Designing a minibinder for an Arthrobacter DUF4440 protein

The target is a DUF4440 domain-containing protein from Arthrobacter, or possibly one domain of it. Its binding site combines an exposed strand with the neighbouring loops and part of a helix.

Target sequence: MPNPSSAELAAIIKTAVEDRNGTVLDNPSAPRLEDGQTTAACRAKRARDLPVVVRSKAGFRSKGFWYTDFSTKITVESVEVTGPTASVHFKELTEEHQASAANGPSKVPSGYSVSETATFRASADGWQLDSIAPSAPGGLLPMSIVKG

Starting binder, 86 residues: MEIEAEDGSGRARILGARRDAEGNYHYRVEFEGEEPIHLVVDPDGKRAWIDYNAPPMDEDEVEEIEIDEDRLKRILALAYRMLARR

Predicted starting complex, target first:
Amino acid sequence: MPNPSSAELAAIIKTAVEDRNGTVLDNPSAPRLEDGQTTAACRAKRARDLPVVVRSKAGFRSKGFWYTDFSTKITVESVEVTGPTASVHFKELTEEHQASAANGPSKVPSGYSVSETATFRASADGWQLDSIAPSAPGGLLPMSIVKG
Amino acid sequence: MEIEAEDGSGRARILGARRDAEGNYHYRVEFEGEEPIHLVVDPDGKRAWIDYNAPPMDEDEVEEIEIDEDRLKRILALAYRMLARR
């Protein structure tokens, strides 16, 4: 199995982050990563995270607010490949669009930046995303990032 | 300076107005009972984001705030919503 290119890993990461943020939308989007692109552990974590995100969204909506769109840029900072595993440190910059019942779409778009680490495992079908987590999480995180 | 969010979400103490090389404004925002955040606003005041990796600004690095209070109230309302903590 040849080593993956940084671009291949970054594309998987960007799609995964977009899928994660898609769960936060008022009208959630269907995930675009295929099962073959993720490990079972990765999919299990996403399944555990989803009800937490749904509760957070419901709380946000009950106050009259919701997210309508996200736009994400990924900057890869390092890639380390060790046998059948790879580790990618990256910075995520995500622009968020909110709306409210009282005022419609917000005039000031919001966003966040966060440094994260993605891990990958080699398989017969290529490299699979195993996890994404903040590299040095503080106490506060975006709604889509569930600790644990 | 203490300021109330435009939508009444709550009050925060806003400190600092460091500018970076791109001209973005950097604020330390302190919420009652919460960890402070590092808020960044572009030079035109049109976009804002939370930098989850930057340490809070040192209080003794505070400079005169250049952005008007009404704009800060709008930014604060967005910060409260972004945190999803209430």
């Amino acid at each position: 199995m040849p080593n993956p290119s940084s671009a291949e890993l970054a594309a998987i990461i960007k799609t995964a982050v977009e899928d994660r943020n898609g769960t936060v939308l008022d009208n959630p989007s269907a995930p675009r990563l295929e099962d073959g692109q993720t490990t079972a552990a990765c999919r299990a974590k996403r399944a555990r995270d989803l009800p937490v995100v749904v509760r957070s969204k419901a709380g946000f909506r009950s106050k009259g607010f919701w997210y309508t769109d996200f736009s994400t840029k990924i900057t890869v900072e390092s890639v380390e490949v060790t046998g059948p595993t790879a580790s990618v440190h990256f910075k995520e910059l995500t622009e968020e669009h909110q709306a409210s019942a009282a005022n419609g779409p917000s005039k000031v778009p919001s966003g966040y930046s966060v440094s994260e680490t993605a891990t990958f495992r080699a398989s017969a079908d290529g490299w699979q995303l195993d996890s994404i987590a903040p590299s040095a999480p503080g106490g506060l995180l975006p709604m889509s990032i569930v600790k644990g | 300076m203490e300021i109330e969010a435009e939508d009444g979400s709550g009050r925060a103490r806003i400190l600092g107005a460091r500018r970076d090389a791109e001209g973005n404004y950097h604020y330390r925002v302190e919420f009652e009972g919460e960890e402070p955040i590092h808020l960044v606003v572009d030079p035109d005041g049109k976009r804002a984001w939370i930098d989850y990796n930057a340490p809070p600004m040192d209080e003794d690095e505070v400079e005169e705030i250049e952005i008007d209070e009404d704009r800060l109230k709008r930014i604060l309302a967005l910060a409260y919503r972004m945190l999803a903590r209430r």

The binder's fifth strand pairs with the target's backbone at G111 and S113, while its helix lies against target F60, F65 and V108. All structures and binding effects here are predicted, not measured. Each trial edits one binder residue in the best design so far and is judged against that design.

Trial 1. Binder R86, at the chain's end, has no steady target contact. Would R86Y strengthen the binder's grip?

Result: Yes, predicted binding strengthens greatly, and R86Y is carried forward. The tyrosine rests against target S56, G59, F60, K63 and M143, although a few contacts elsewhere are lost. Its ring probably covers this helical surface without bringing a positive charge near K63.

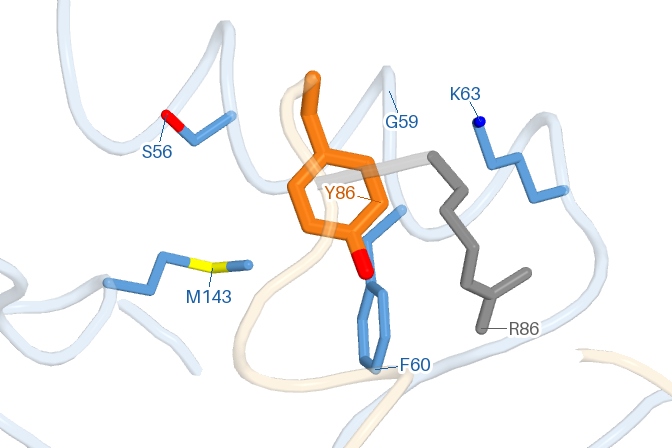
R86Y with the old binder laid onto the new pose, showing the old side chain in gray, the new in orange, and target S56, G59, F60, K63 and M143 in blue. Only one of the repeated predictions is pictured each time, with dashes for its possible hydrogen bonds; the description keeps to bonds found in a majority of the models.

Trial 2. R81, in the binder's helix, touches target F60, F65 and Q98 and hydrogen-bonds to Q98. Up, down or flat: how does R81E affect binding?

Result: Down, sharply, in the prediction. Glutamate keeps F65 and has a backbone hydrogen bond to Q98, but leaves F60. A short, negative side chain likely suits these aromatic rings less than arginine's flat, positive tip.

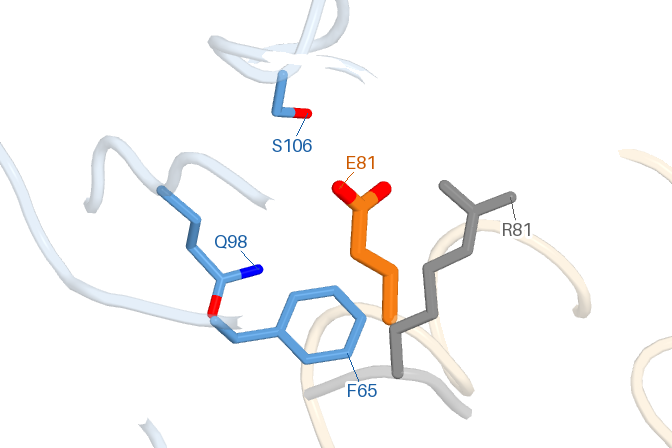
R81E near target F65, Q98 and S106, with the old binder laid onto the new pose.

Trial 3. Binder loop residue Y52 nestles among target Y112, V114, L140, L141 and P142 and shares a backbone hydrogen bond with S113. Does Y52K raise binding?

Result: It doesn't; it lowers predicted binding. Lysine keeps S113 and V114 and reaches target G138 and G139, but gives up the rest. A flexible chain probably fills this largely nonpolar patch less well than a ring.

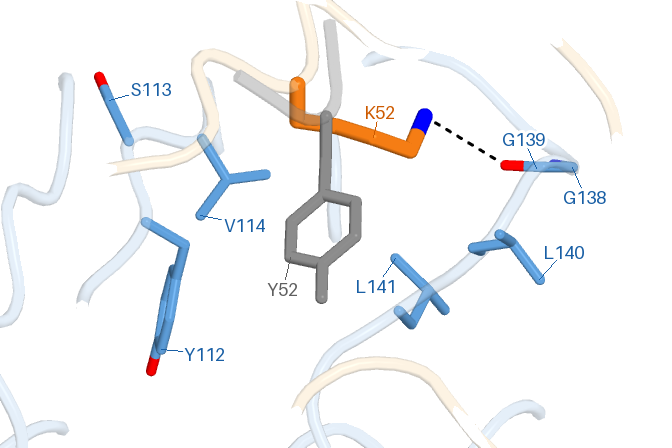
Y52K beside target Y112 to V114 and G138 to L141.

Trial 4. Binder Y86 covers the target helix around G59, F60 and K63. Would you expect Y86K to loosen the hold?

Result: Yes, the modelled hold loosens greatly. Lysine finds no lasting contact, much like the original arginine, which suggests that the ring anchors this end of the binder.

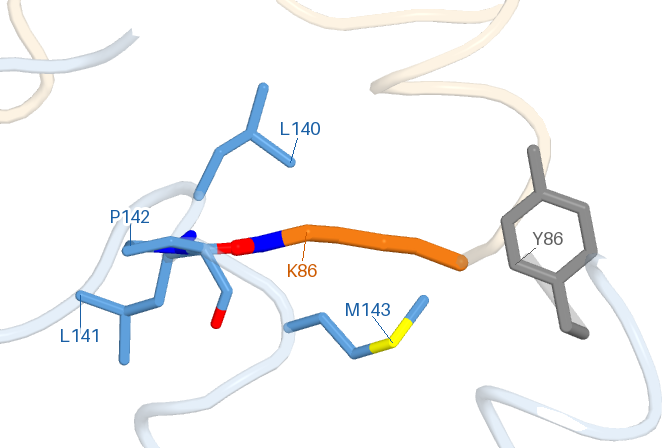
Y86K with target L140 to M143, the old binder laid onto the new pose.

Trial 5. I50, in the binder's pairing strand, makes backbone hydrogen bonds with target G111 and S113. Would I50M strengthen the grip?

Result: No, the predicted grip is far weaker. Those bonds survive, and small shifts elsewhere hardly explain so large a loss. Isoleucine's branched side chain favors strands and may help hold this one in shape.

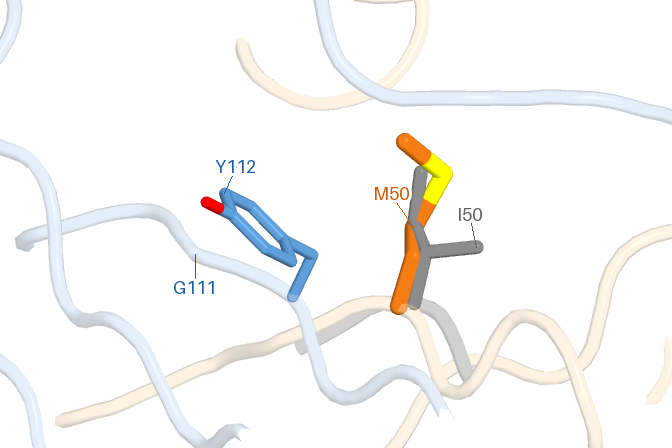
I50M next to target G111 and Y112.

Trial 6. Binder R81 spans target F60, F65 and Q98. Does R81L send binding up, down or leave it flat?

Result: Far down, as computed. The binder's placement is too uncertain to assign new contacts. Leucine may lack the reach and hydrogen bonding that this spot needs.

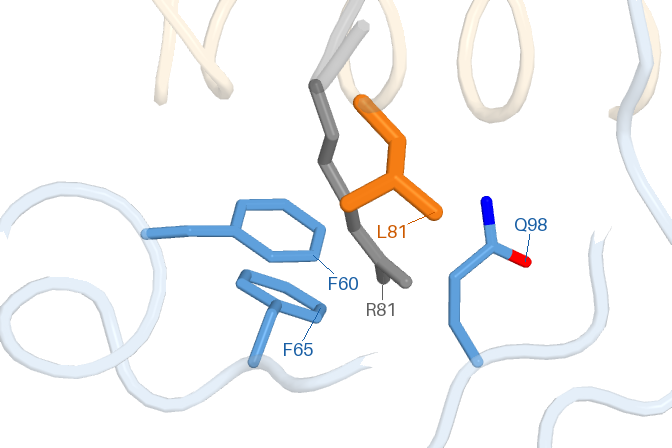
R81L with target F60, F65 and Q98.

Trial 7. R71, on the binder's helix, only grazes target V108. Does R71L raise binding?

Result: It doesn't; predicted binding falls. Leucine also just brushes V108, so the local contacts offer no explanation. Farther away, binder L83 and R85 gain contacts while Y86 loses target M143.

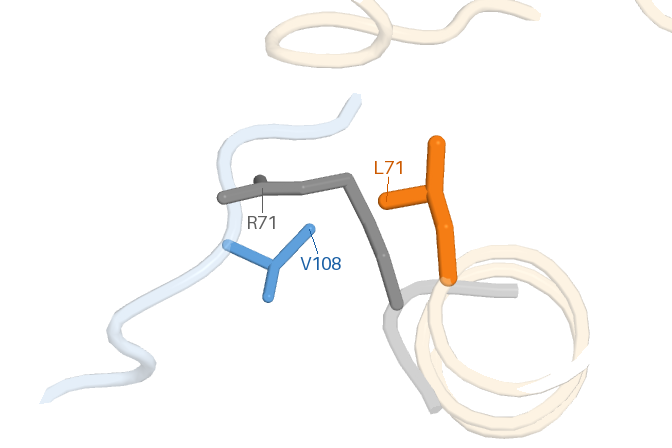
R71L near target V108.

Trial 8. Binder R74, about a helical turn along, leans on target V108. Would you expect R74M to loosen the hold?

Result: Yes, it is predicted to loosen. Methionine still meets V108, and the contacts leave the loss unexplained.

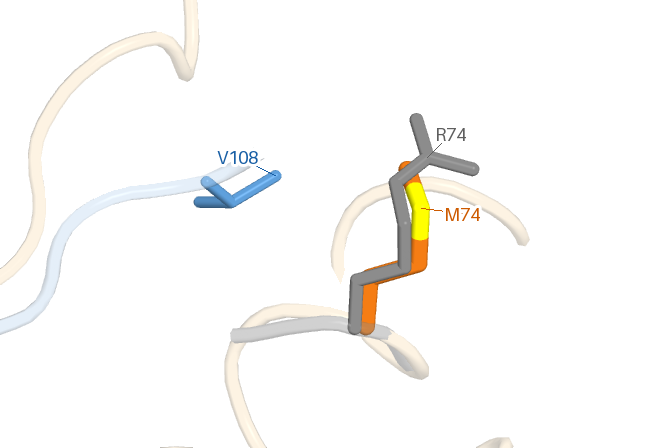
R74M beside target V108.

Trial 9. Binder Y52 sits between target Y112, V114 and the loop from L140 to P142. Would Y52F, which removes the hydroxyl, strengthen the grip?

Result: No, it weakens the modelled grip. Phenylalanine keeps all the same partners. A polar group on the ring may matter, perhaps by facing water, though no lost contact shows this.

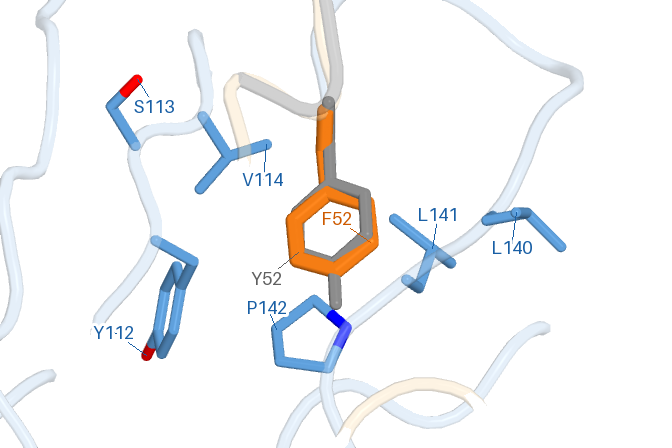
Y52F among target Y112 to V114 and L140 to P142.

Trial 10. A48, in the binder's pairing strand, shares a backbone hydrogen bond with target G111. Up, down or flat: what does A48F do to binding?

Result: Up, by prediction, and A48F joins R86Y in the best design so far. Phenylalanine keeps the bond and settles against target V108 and S110, while some other contacts shift. It probably buries surface that alanine cannot reach.

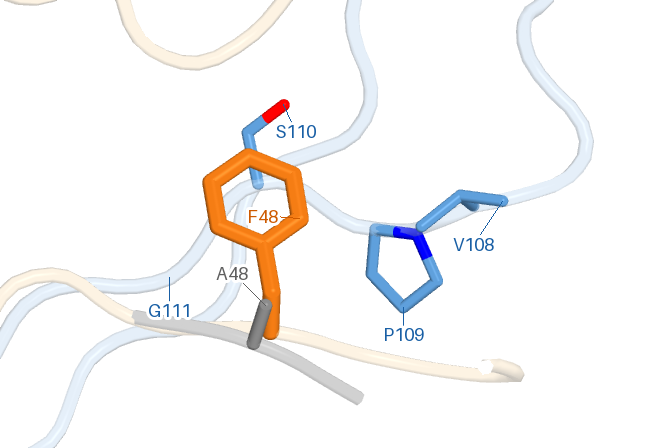
A48F alongside target V108 to G111.

Trial 11. Binder R74 now makes only glancing contact with target V108. Does R74F raise binding?

Result: It doesn't; predicted binding is about flat, and R74 stays. The ring sits more fully against V108, but that gain may only offset whatever arginine contributes.

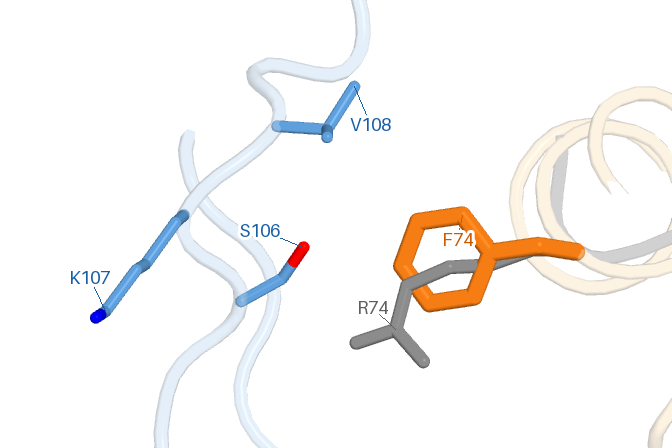
R74F near target S106, K107 and V108.

Trial 12. Binder R81 still lies against target F60 and F65 and hydrogen-bonds to Q98. Would you expect R81V to loosen the hold?

Result: Yes, the computed hold loosens. Valine touches both rings but not Q98, and binder L78 loses Q98 too. Together with the glutamate and leucine variants, this suggests that arginine's value lies in engaging the rings and the glutamine at once.

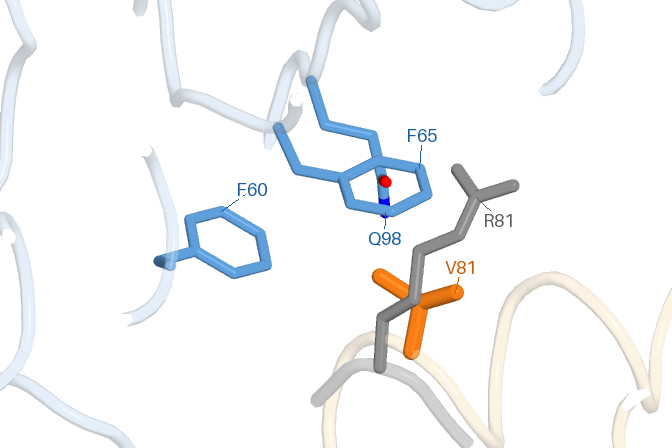
R81V with target F60, F65 and Q98.

Trial 13. Binder F48 covers target V108 and S110. Would F48P strengthen the grip?

Result: No, it greatly weakens the predicted grip. Proline retains S110 and the backbone bond with target G111 but loses V108. Besides covering less surface, it probably strains the strand.

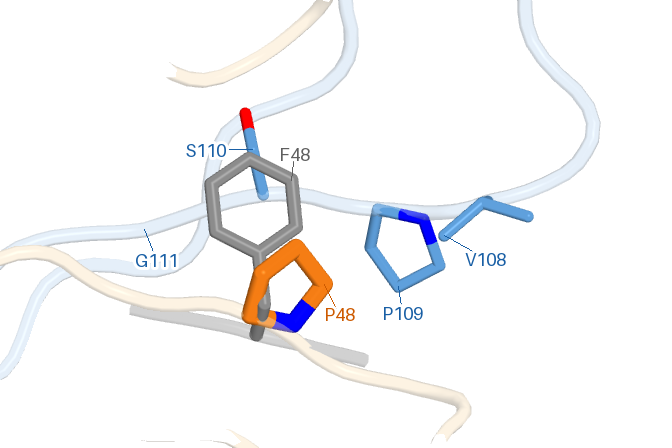
F48P alongside target V108 to G111.

Trial 14. Binder Y86 rests on target G59, F60 and K63. Up, down or flat: how does the reversal Y86R affect binding?

Result: Down, in the model. The ring's contacts vanish, and arginine lies close to K63, where the like charges probably repel.

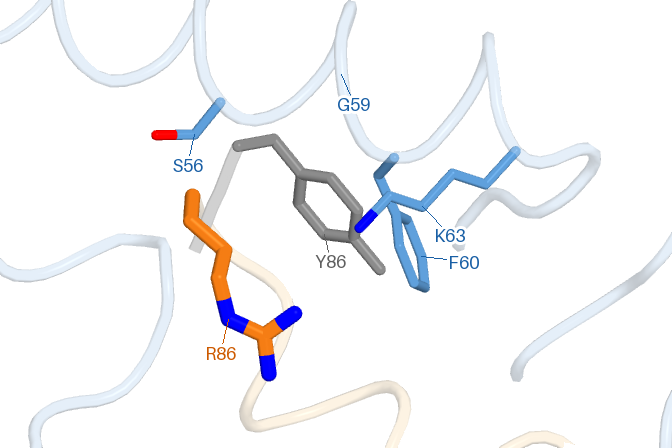
Y86R by target S56, G59, F60 and K63.

Trial 15. Binder loop residue N53 touches target V114 and S115, hydrogen-bonding to the serine's backbone and side chain. Does N53T raise binding?

Result: It doesn't; expected binding barely moves, and N53 stays. Threonine keeps both neighbours and the bond to the backbone, so the bond to the side chain seems dispensable.

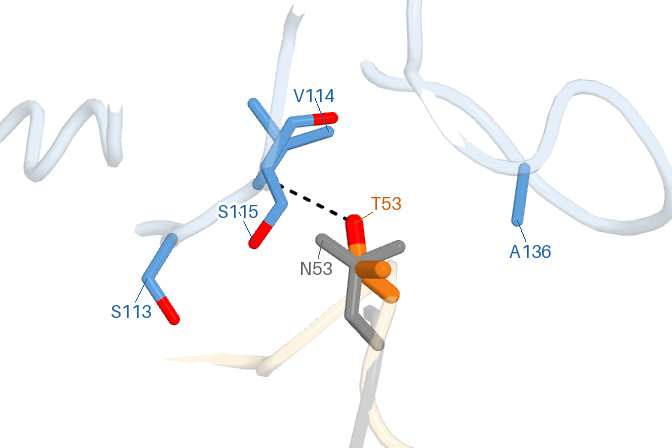
N53T near target S113 to S115 and A136.

Trial 16. Binder Y52 now contacts target Y112 and L140 to P142, with its backbone bonded to S113. Would you expect Y52H to loosen the hold?

Result: No, the predicted hold is roughly unchanged, and Y52 stays. Histidine keeps most partners, adds target V114 and hydrogen-bonds to the backbone of L140. Given the lysine and phenylalanine results, a ring with a polar group seems to suit this position.

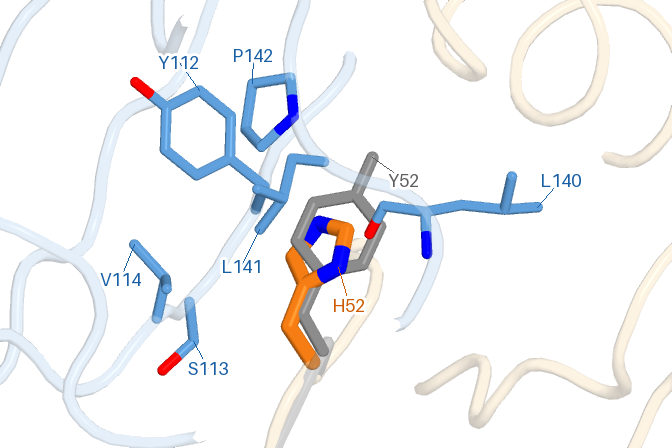
Y52H among target Y112 to V114 and L140 to P142.

The best design overall carries A48F and R86Y and is predicted to bind far better than the start, with a confidently modelled interface.

Final sequence: MEIEAEDGSGRARILGARRDAEGNYHYRVEFEGEEPIHLVVDPDGKRFWIDYNAPPMDEDEVEEIEIDEDRLKRILALAYRMLARY

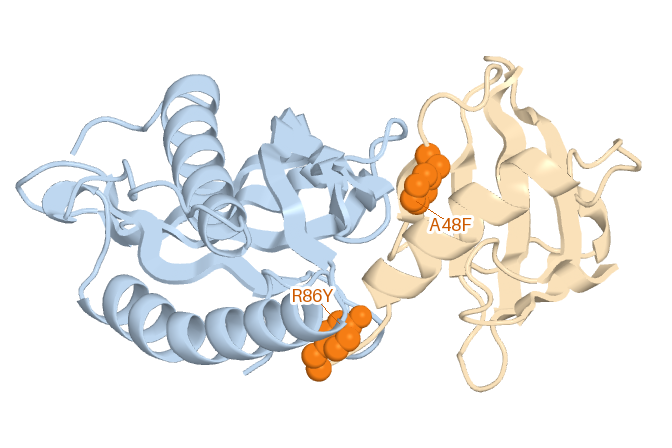
The final complex, with the target pale blue, the binder pale orange, and the side chains from A48F and R86Y as orange spheres.

The predictions favor a binder whose residues 48 to 52 pair with the target's backbone at G111 and S113, flanked by salt bridges from binder R47 and D51 to target E95 and K91. Along that stretch they favor phenylalanine at 48 to cover target V108 and S110, isoleucine at 50, and a polar aromatic, tyrosine or histidine, at 52. Toward the binder's end they favor arginine at 81 to span target F60, F65 and Q98, and tyrosine at 86 against the target helix.

Threonine at binder position 53 and phenylalanine at 74 are tolerated without predicted gain. The predictions argue against proline at 48, methionine at 50 or 74, lysine or phenylalanine at 52, leucine at 71, acidic or shorter aliphatic residues at 81, and a positive charge at 86.